# Designing a nanobody against a GIY-YIG domain-containing protein

The target is a GIY-YIG domain-containing protein from Streptosporangiaceae.

Target sequence: MGRDLVELRIRGGELTDSGSWIYVWLLEGRVIYIGTTGLPPEVRTWLHLHDPDPDIGRVKARYPGIGTDSLDVVAFRLPESMPRSEVKVAVIAHLSAMGLLSEHYVGDPPQRTSIGDGLSSLVLLITRRIGQPETG

Starting nanobody: EVQLQASGGGLVQPGGSLRLSCAASGITISRYLMSWYRQAPGKQREVVATISSTNVKWYQDSVEGRFTISRDMAKNTVYLQMNSLKPEDTAVYFCNAESYNDDPEEYWGQGTQVTVSS

Modelled complex:
């Protein structure tokens, strides 16, 4: 589990598999949105940009000047048994504590939470990967 | 309690048409992203089409122009109209509901077999 996360950077390529995903929208290395989905992350991010409902297309609704060329979306496949909503809550809280949420963040607000033992190593791996962008 | 009842599969010749139905109970489809997936023997399950509560529709490239996803809110039912069917469309088709709000909820229907044979 811990070090075998499947990481995907979404730039409008071919679809990945469906599954259980947490996906993170980054602008200039800072997190603006975090979501989860069972769809291929490419499909869910497409809906974020094209659906007029602010709950479905939240990124575009809250940040209408955002261009697709400036976005970086990183997705992590989770084990099917992992409660992805709990993982999301924990990742948001941890990123907030690390100061990695953008001033333009439009996702769920950070909440104080206790991370179960099985989740803490996963949350740390995801959070460290988000906090250490590729520099070349 | 939540059930997605998929139906409408069958055997059809290439170039033929079928309409799949996914009747939902225990949920209101307007609160979910509704999708059709398919799984051919020996292949991974893949999404075919998705429809949102605002009627925004996404299609896999291989079916765009041939398949149409739609919904009937009064019947709480999602449809997949499949036209110009090809042998490579042969698969078990599944409907899926995924919430887009707070806690993720996901539900699957049982599959319905579509066979396109010459």
């Amino acid at each position: 589990m811990g070090r075998d996360l499947v990481e995907l950077r979404i730039r409008g390529g071919e679809l990945t598999d469906s599954g259980s995903w947490i996906y993170v929208w980054l602008l200039e290395g800072r997190v603006i949105y975090i979501g989860t989905t069972g769809l291929p992350p490419e499909v869910r991010t497409w809906l974020h940009l094209h659906d007029p409902d602010p709950d479905i297309g939240r990124v575009k609704a809250r940040y209408p000047g955002i261009g697709t060329d400036s976005l970086d979306v990183v997705a992590f496949r989770l084990p099917e048994s992992m409660p992805r909503s709990e993982v999301k809550v924990a990742v948001i809280a941890h990123l907030s504590a690390m100061g990695l949420l953008s001033e333009h963040y439009v996702g769920d607000p950070p909440q104080r939470t206790s991370i179960g033992d099985g989740l803490s190593s996963l949350v740390l791996l995801i959070t460290r990967r988000i906090g250490q962008p590729e520099t070349g | 309690e939540v059930q997605l009842q998929a139906s409408g599969g069958g055997l059809v010749q290439p170039g033929g048409s079928l309409r799949l139905s996914c009747a939902a109970s225990g949920i209101t489809i307007s609160r979910y992203l509704m999708s059709w997936y398919r799984q051919a023997p020996g292949k991974q399950r893949e999404v075919v089409a998705t429809i949102s509560s605002t009627n925004v529709k996404w299609y896999q490239d291989s079916v765009e122009g041939r398949f149409t996803i739609s919904r009937d809110m009064a019947k709480n039912t999602v449809y997949l109209q499949m036209n110009s069917l090809k042998p490579e469309d042969t698969a078990v088709y599944f409907c899926n509901a995924e919430s887009y709000n707070d806690d993720p909820e996901e539900y699957w229907g049982q599959g319905t077999q579509v066979t396109v044979s010459s």

Every complex described here is a computed model, and every outcome is a prediction drawn from it, not a measurement.

## CDR2 and the loops around it

Trial 1. With the starting nanobody as the template, and each chain numbered sequentially, what does V56H+D103H do?

Prediction: The pair is strongly disfavored by the calculation. In CDR2, Val56 rests against the target's Trp46 and Asp51. Histidine keeps both contacts, reaches target Pro52 and hydrogen bonds to the backbone of target His50, while CDR3 position 103 has no lasting partner before or after. These contacts do not explain the loss.

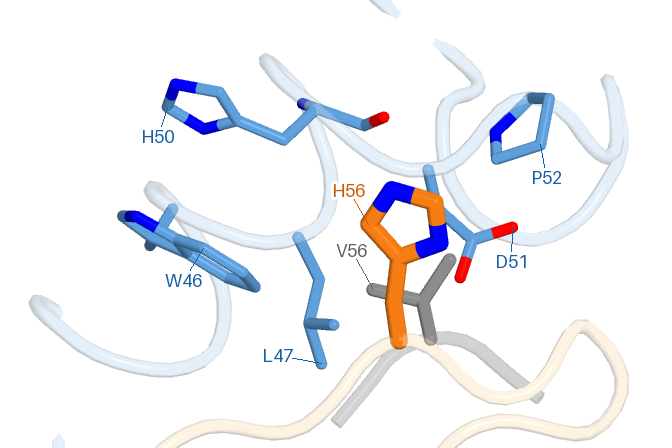
V56H, with the old side chain in gray, the new one in orange, and target Trp46, His50, Asp51 and Pro52 in blue. Each close-up shows one of several predicted models, with close polar atoms joined by dashes; the text counts only contacts that most of the models share.

Trial 2. How does S52E+Y100F fare?

Prediction: This variant is far less likely to bind, by the model, and cannot be placed reliably. In the template, Ser52 hydrogen bonds to target Asp51, and Tyr100 lies against target Asp55 and Ile56. Glutamate would put a negative charge beside that first aspartate, a plausible problem, though the loss of the tyrosine hydroxyl is not tested separately.

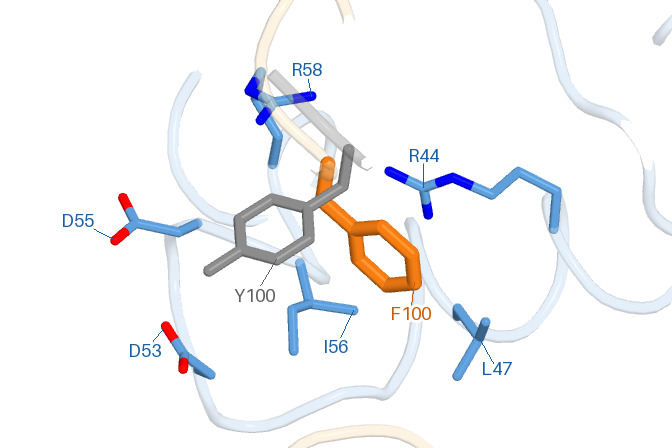
Y100F near target Asp55, Ile56 and Arg58.

Trial 3. What if two serines grow larger, in S35Y+S53L?

Prediction: The changes are expected to hurt badly. Binder Ser35 only grazes target Leu39, as binder Ser53 does target Asp53 and Ile56. With the larger residues no dependable complex emerges, perhaps because light contact does not mean spare room.

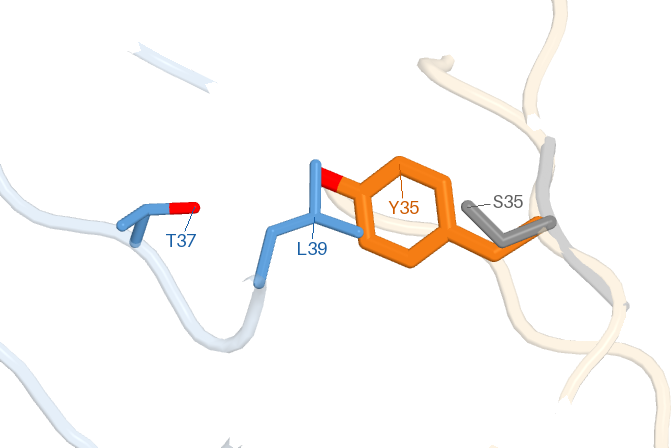
S35Y, overlaid on the template's pose, with target Thr37 and Leu39.

Trial 4. And if two side chains shrink, in T50G+W58F?

Prediction: The calculation heavily disfavors them and leaves the binding position uncertain. The template's Trp58 lies against target Leu15, Val43 and Trp46, while its Thr50 brushes target Leu39, Val43 and Leu47. Trimming both probably leaves this hydrophobic patch poorly covered, and glycine may also loosen the binder's strand.

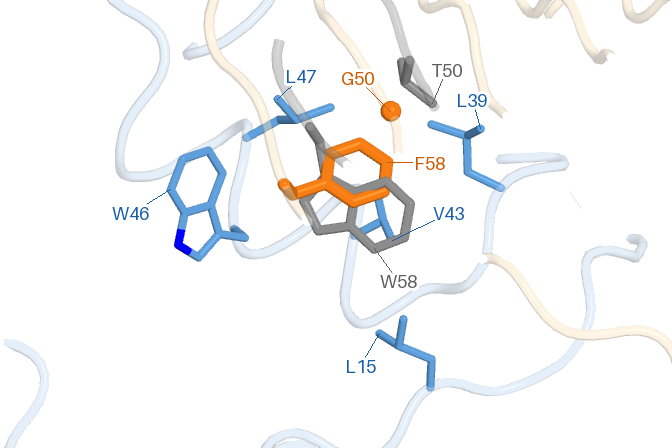
T50G+W58F with target Leu15, Leu39, Val43, Trp46 and Leu47.

Trial 5. What follows from L33Y+V56D?

Prediction: Binding becomes much less likely, by the model, with no trustworthy arrangement of the chains. Leu33 in CDR1 fits among target Arg44, Leu47 and Ile56, where tyrosine may be too bulky. Aspartate at binder position 56 would replace a nonpolar contact with a charge beside target Trp46 and Asp51. Either could be responsible.

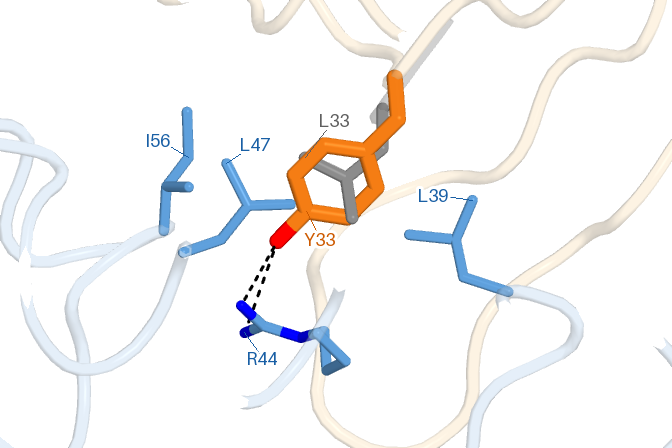
L33Y among target Leu39, Arg44, Leu47 and Ile56.

Trial 6. Where does T50K+E98H lead?

Prediction: It is expected to hurt greatly, and the model settles on no clear complex. The template's Glu98 hydrogen bonds to target Thr37 and the backbone of Gly38 and Leu39, and forms a salt bridge with target Arg84. Histidine is unlikely to reproduce that network, and lysine at binder position 50 would bring a charge to the hydrophobic patch.

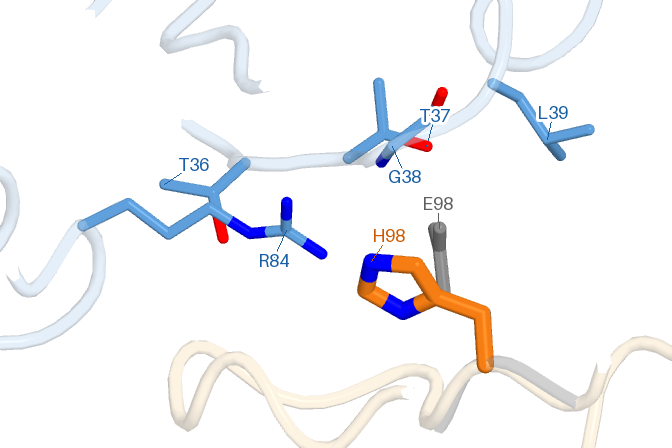
E98H, overlaid on the template's pose, with target Thr37, Gly38, Leu39 and Arg84.

## CDR3 and the turn of CDR2

Trial 7. What should we expect of S53G+D103P?

Prediction: The pair is favored by the calculation and becomes the template. Binder Asp103 has no regular partner, whereas Pro103 rests on target Ser85. The neighbouring binder Asp102 now meets target Gly35 and hydrogen bonds to the backbone of target Thr36, and binder Leu33 reaches target Leu39. Gly53 only skims target Ile56. Proline may hold CDR3 in a useful shape and glycine may ease the CDR2 turn, but their shares cannot be separated.

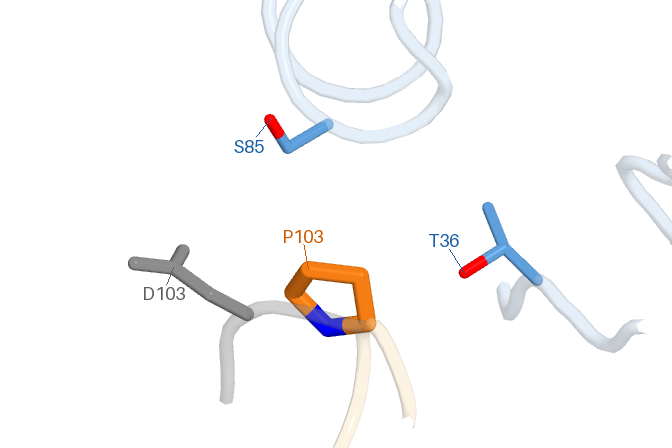
D103P with target Thr36 and Ser85.

Trial 8. On this template, how does S52G+E106Y do?

Prediction: It is less likely to bind, by the model. Glycine gives up the hydrogen bond from binder Ser52 to target Asp51, and tyrosine leans on target Arg84 where binder Glu106 forms a salt bridge. New contacts with target Ile56 and Thr36 elsewhere apparently do not repay these polar losses.

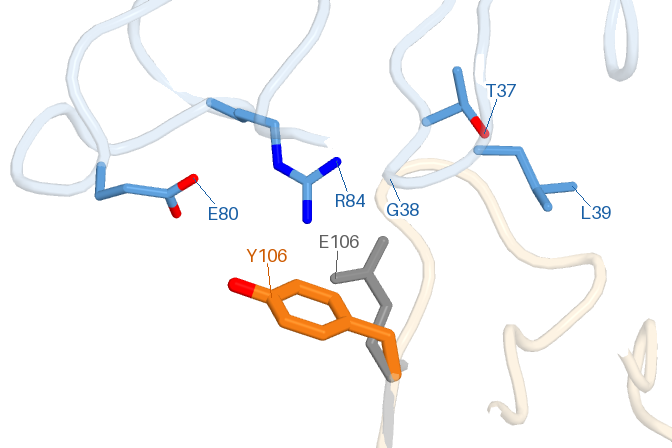
E106Y near target Thr37, Glu80 and Arg84.

Trial 9. What comes of adding two acids to CDR3, in N101E+P104D?

Prediction: The calculation has no clear preference, so the template stays. Binder Pro104 makes only glancing contacts, while Asp104 hydrogen bonds to target Ser85 and the backbone of Arg84 and Ser85. However, binder Glu101 sits near the like charge of target Asp55, and contacts with target Leu39 disappear. Gains and losses may cancel.

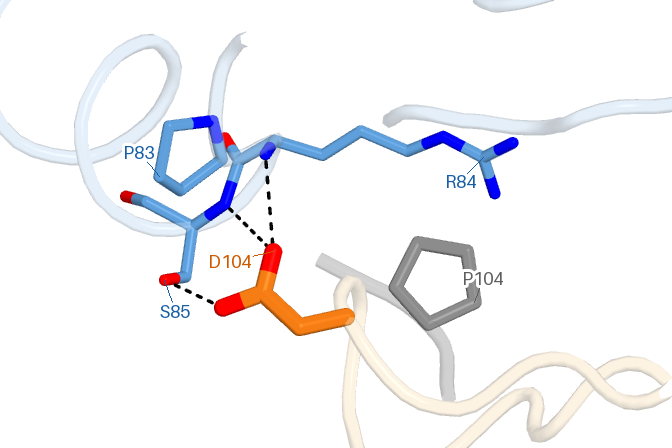
P104D with target Pro83, Arg84 and Ser85, the old binder overlaid on the new pose.

Trial 10. What about V56A+P104T?

Prediction: These changes are expected to hurt. Alanine scarcely reaches target Trp46 and Asp51, which valine contacts well, and threonine only brushes target Arg84 and Ser85. Binder Glu98 gains a salt bridge with target Arg84, but contacts with target Leu39 are lost. Thinner packing at position 56 is a reasonable suspect.

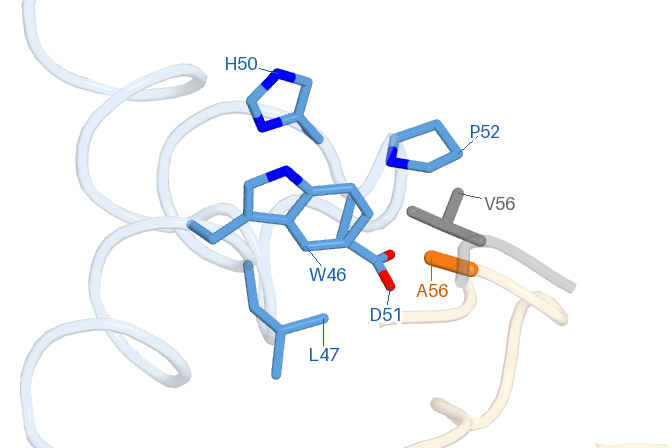
V56A near target Trp46, Leu47 and Asp51.

Trial 11. How does S52M+E106Y compare with the template?

Prediction: It is far less likely to bind, by the model, which finds no convincing placement. The changes remove the hydroxyl that bonds to target Asp51 and the charge that pairs with target Arg84. Only position 52 differs from the milder trial 8, suggesting that methionine also crowds a tight site.

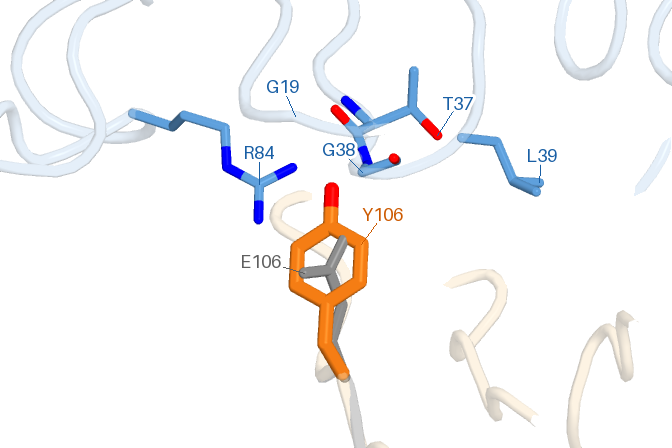
E106Y, overlaid on the template's pose, with target Thr37, Gly38 and Arg84.

Trial 12. What happens with S52T+P104D?

Prediction: The pair is expected to help, and it is carried into the template. Binder Thr52 keeps the hydrogen bond to target Asp51 and, with its extra methyl group, also nestles against target Leu47 and Ile56. Binder Asp104 repeats its bonds from trial 9, this time without Glu101, and Pro103 meets target Arg84. Some contact with target Leu39 and Gly35 is lost. Both changes look useful, although neither is tested alone.

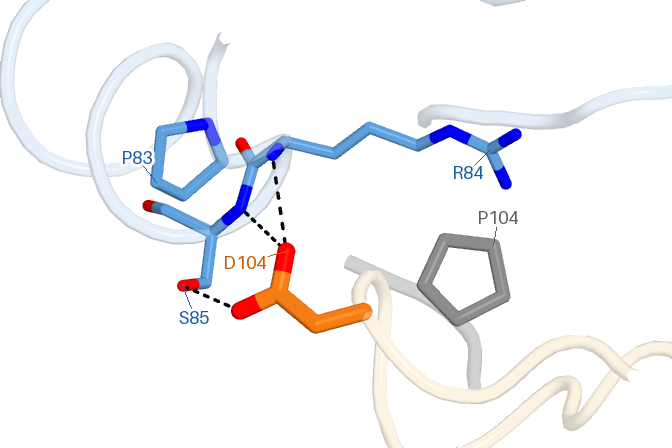
P104D beside target Pro83, Arg84 and Ser85, with the old binder placed on the new pose.

## Side chains across the three loops

Trial 13. What does S35Y+N101K bring?

Prediction: It is strongly disfavored by the calculation. Binder Tyr35 presses on target Leu39, and Lys101 turns a faint contact with target Asp55 into a salt bridge, so the new contacts do not account for the result. S35Y also appears in trial 3, which casts suspicion on the tyrosine's bulk without proving it at fault.

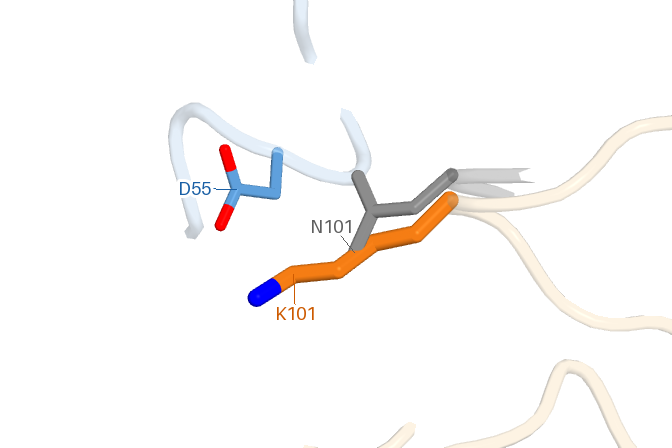
N101K with target Asp55.

Trial 14. Does shortening two side chains, in T54S+E106D, matter?

Prediction: Binding is about equally likely, by the model, and the template is kept. Binder Ser54 retains the hydrogen bond to target Asp51 and the contact with Pro52, losing the one with Asp53. Binder Asp106 still pairs with target Arg84. The hydroxyl and the charge seem to matter more than exact size.

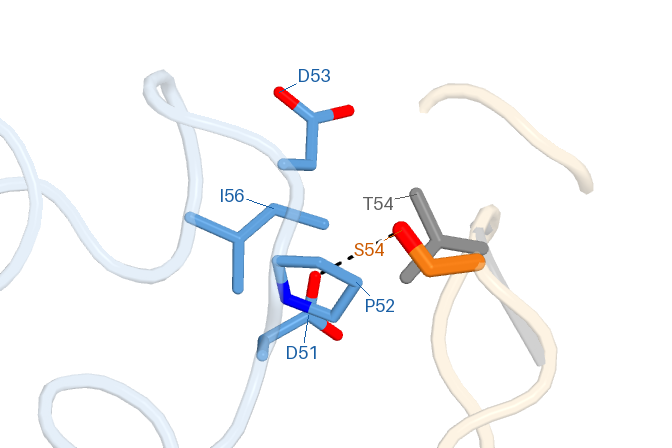
T54S with target Asp51, Pro52 and Asp53.

Trial 15. What is the effect of W58T+E98R?

Prediction: It is expected to hurt severely, and no reliable complex is found. Threonine offers far less surface than tryptophan to target Val43 and Trp46. Arginine replaces the acid that bonds to target Thr37 and the Gly38 backbone with a long, positive side chain. Either loss could be enough.

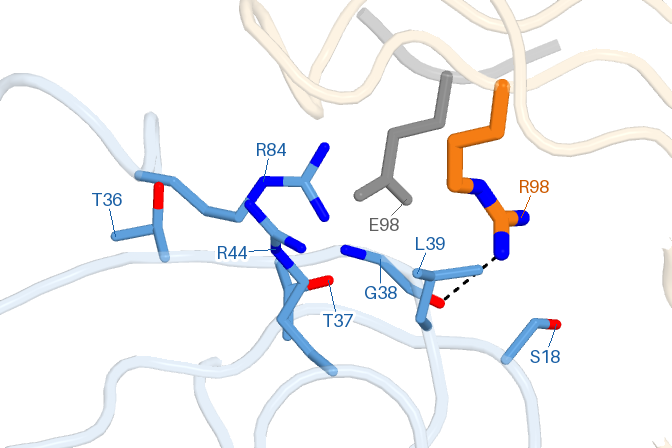
E98R, overlaid on the template's pose, with target Thr37, Gly38, Arg44 and Arg84.

Trial 16. How does T50L+Y100H turn out?

Prediction: The calculation rates it about level with the template, which stays. Binder Leu50 makes fuller contact with target Leu39 and Leu47, as suits a nonpolar residue. Binder His100 keeps tyrosine's contacts with target Asp55 and Ile56 and adds a backbone hydrogen bond to target Arg58. The extra contacts bring no evident advantage.

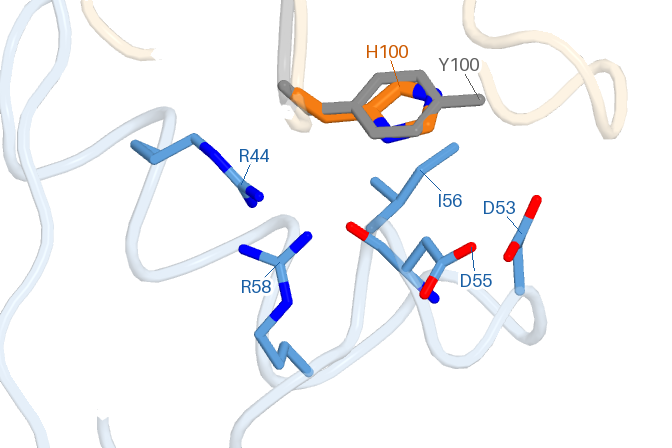
Y100H near target Asp55, Ile56 and Arg58.

Trial 17. And what of T54S+Y100V?

Prediction: It is expected neither to help nor to hurt appreciably, and is not carried forward. Serine again bonds to target Asp51, and valine still lies against target Asp55 and Ile56. Binder position 100 therefore appears not to need a ring, which points further toward S52E as the trouble in trial 2.

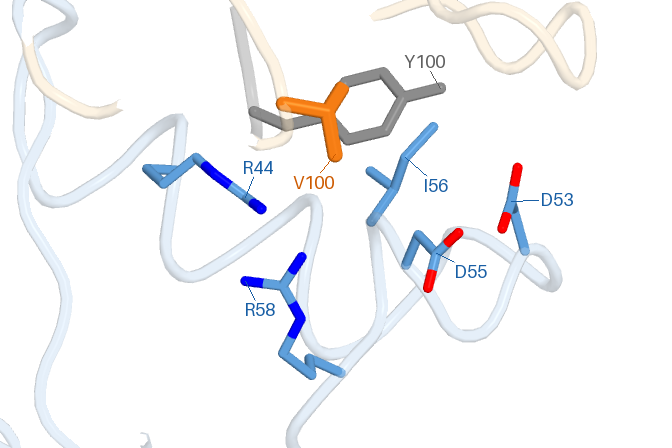
Y100V near target Asp55, Ile56 and Arg58.

## The interface as a whole

The best design is the template from trial 12, carrying S52T+S53G+D103P+P104D. By the model it is far more likely to bind than the starting nanobody, and its interface is predicted with confidence.

Final sequence: EVQLQASGGGLVQPGGSLRLSCAASGITISRYLMSWYRQAPGKQREVVATITGTNVKWYQDSVEGRFTISRDMAKNTVYLQMNSLKPEDTAVYFCNAESYNDPDEEYWGQGTQVTVSS

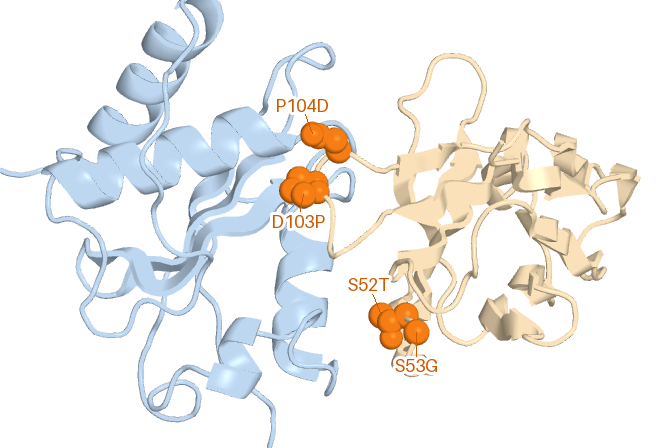
The final complex, with the target in pale blue, the binder in pale orange and the changed side chains as orange spheres.

What, then, does this target want? Around its Asp51, the predictions favor small hydroxyl side chains on the binder: threonine at 52, and threonine or serine at 54. Against the target helix bearing Val43, Trp46 and Leu47, they favor keeping the hydrophobic Leu33, Val56 and Trp58, while framework Tyr37 and Val47 rest on target Ser18 and Pro40.

In CDR3 they favor well-placed acids: Glu98 for target Thr37 and Gly38, Asp104 for target Ser85 and the nearby backbone, and glutamate or aspartate at 106 for target Arg84. Binder Gly53 and Pro103 are favored as a pair. Position 100 accepts tyrosine, histidine or valine, and position 50 threonine or leucine.

Since every change comes with a partner, the warnings are inferences. The predictions argue against long side chains at binder position 52, tyrosine at 35, a charge on the hydrophobic patch, smaller residues at 56 or 58, and removing the acid at 98 or 106.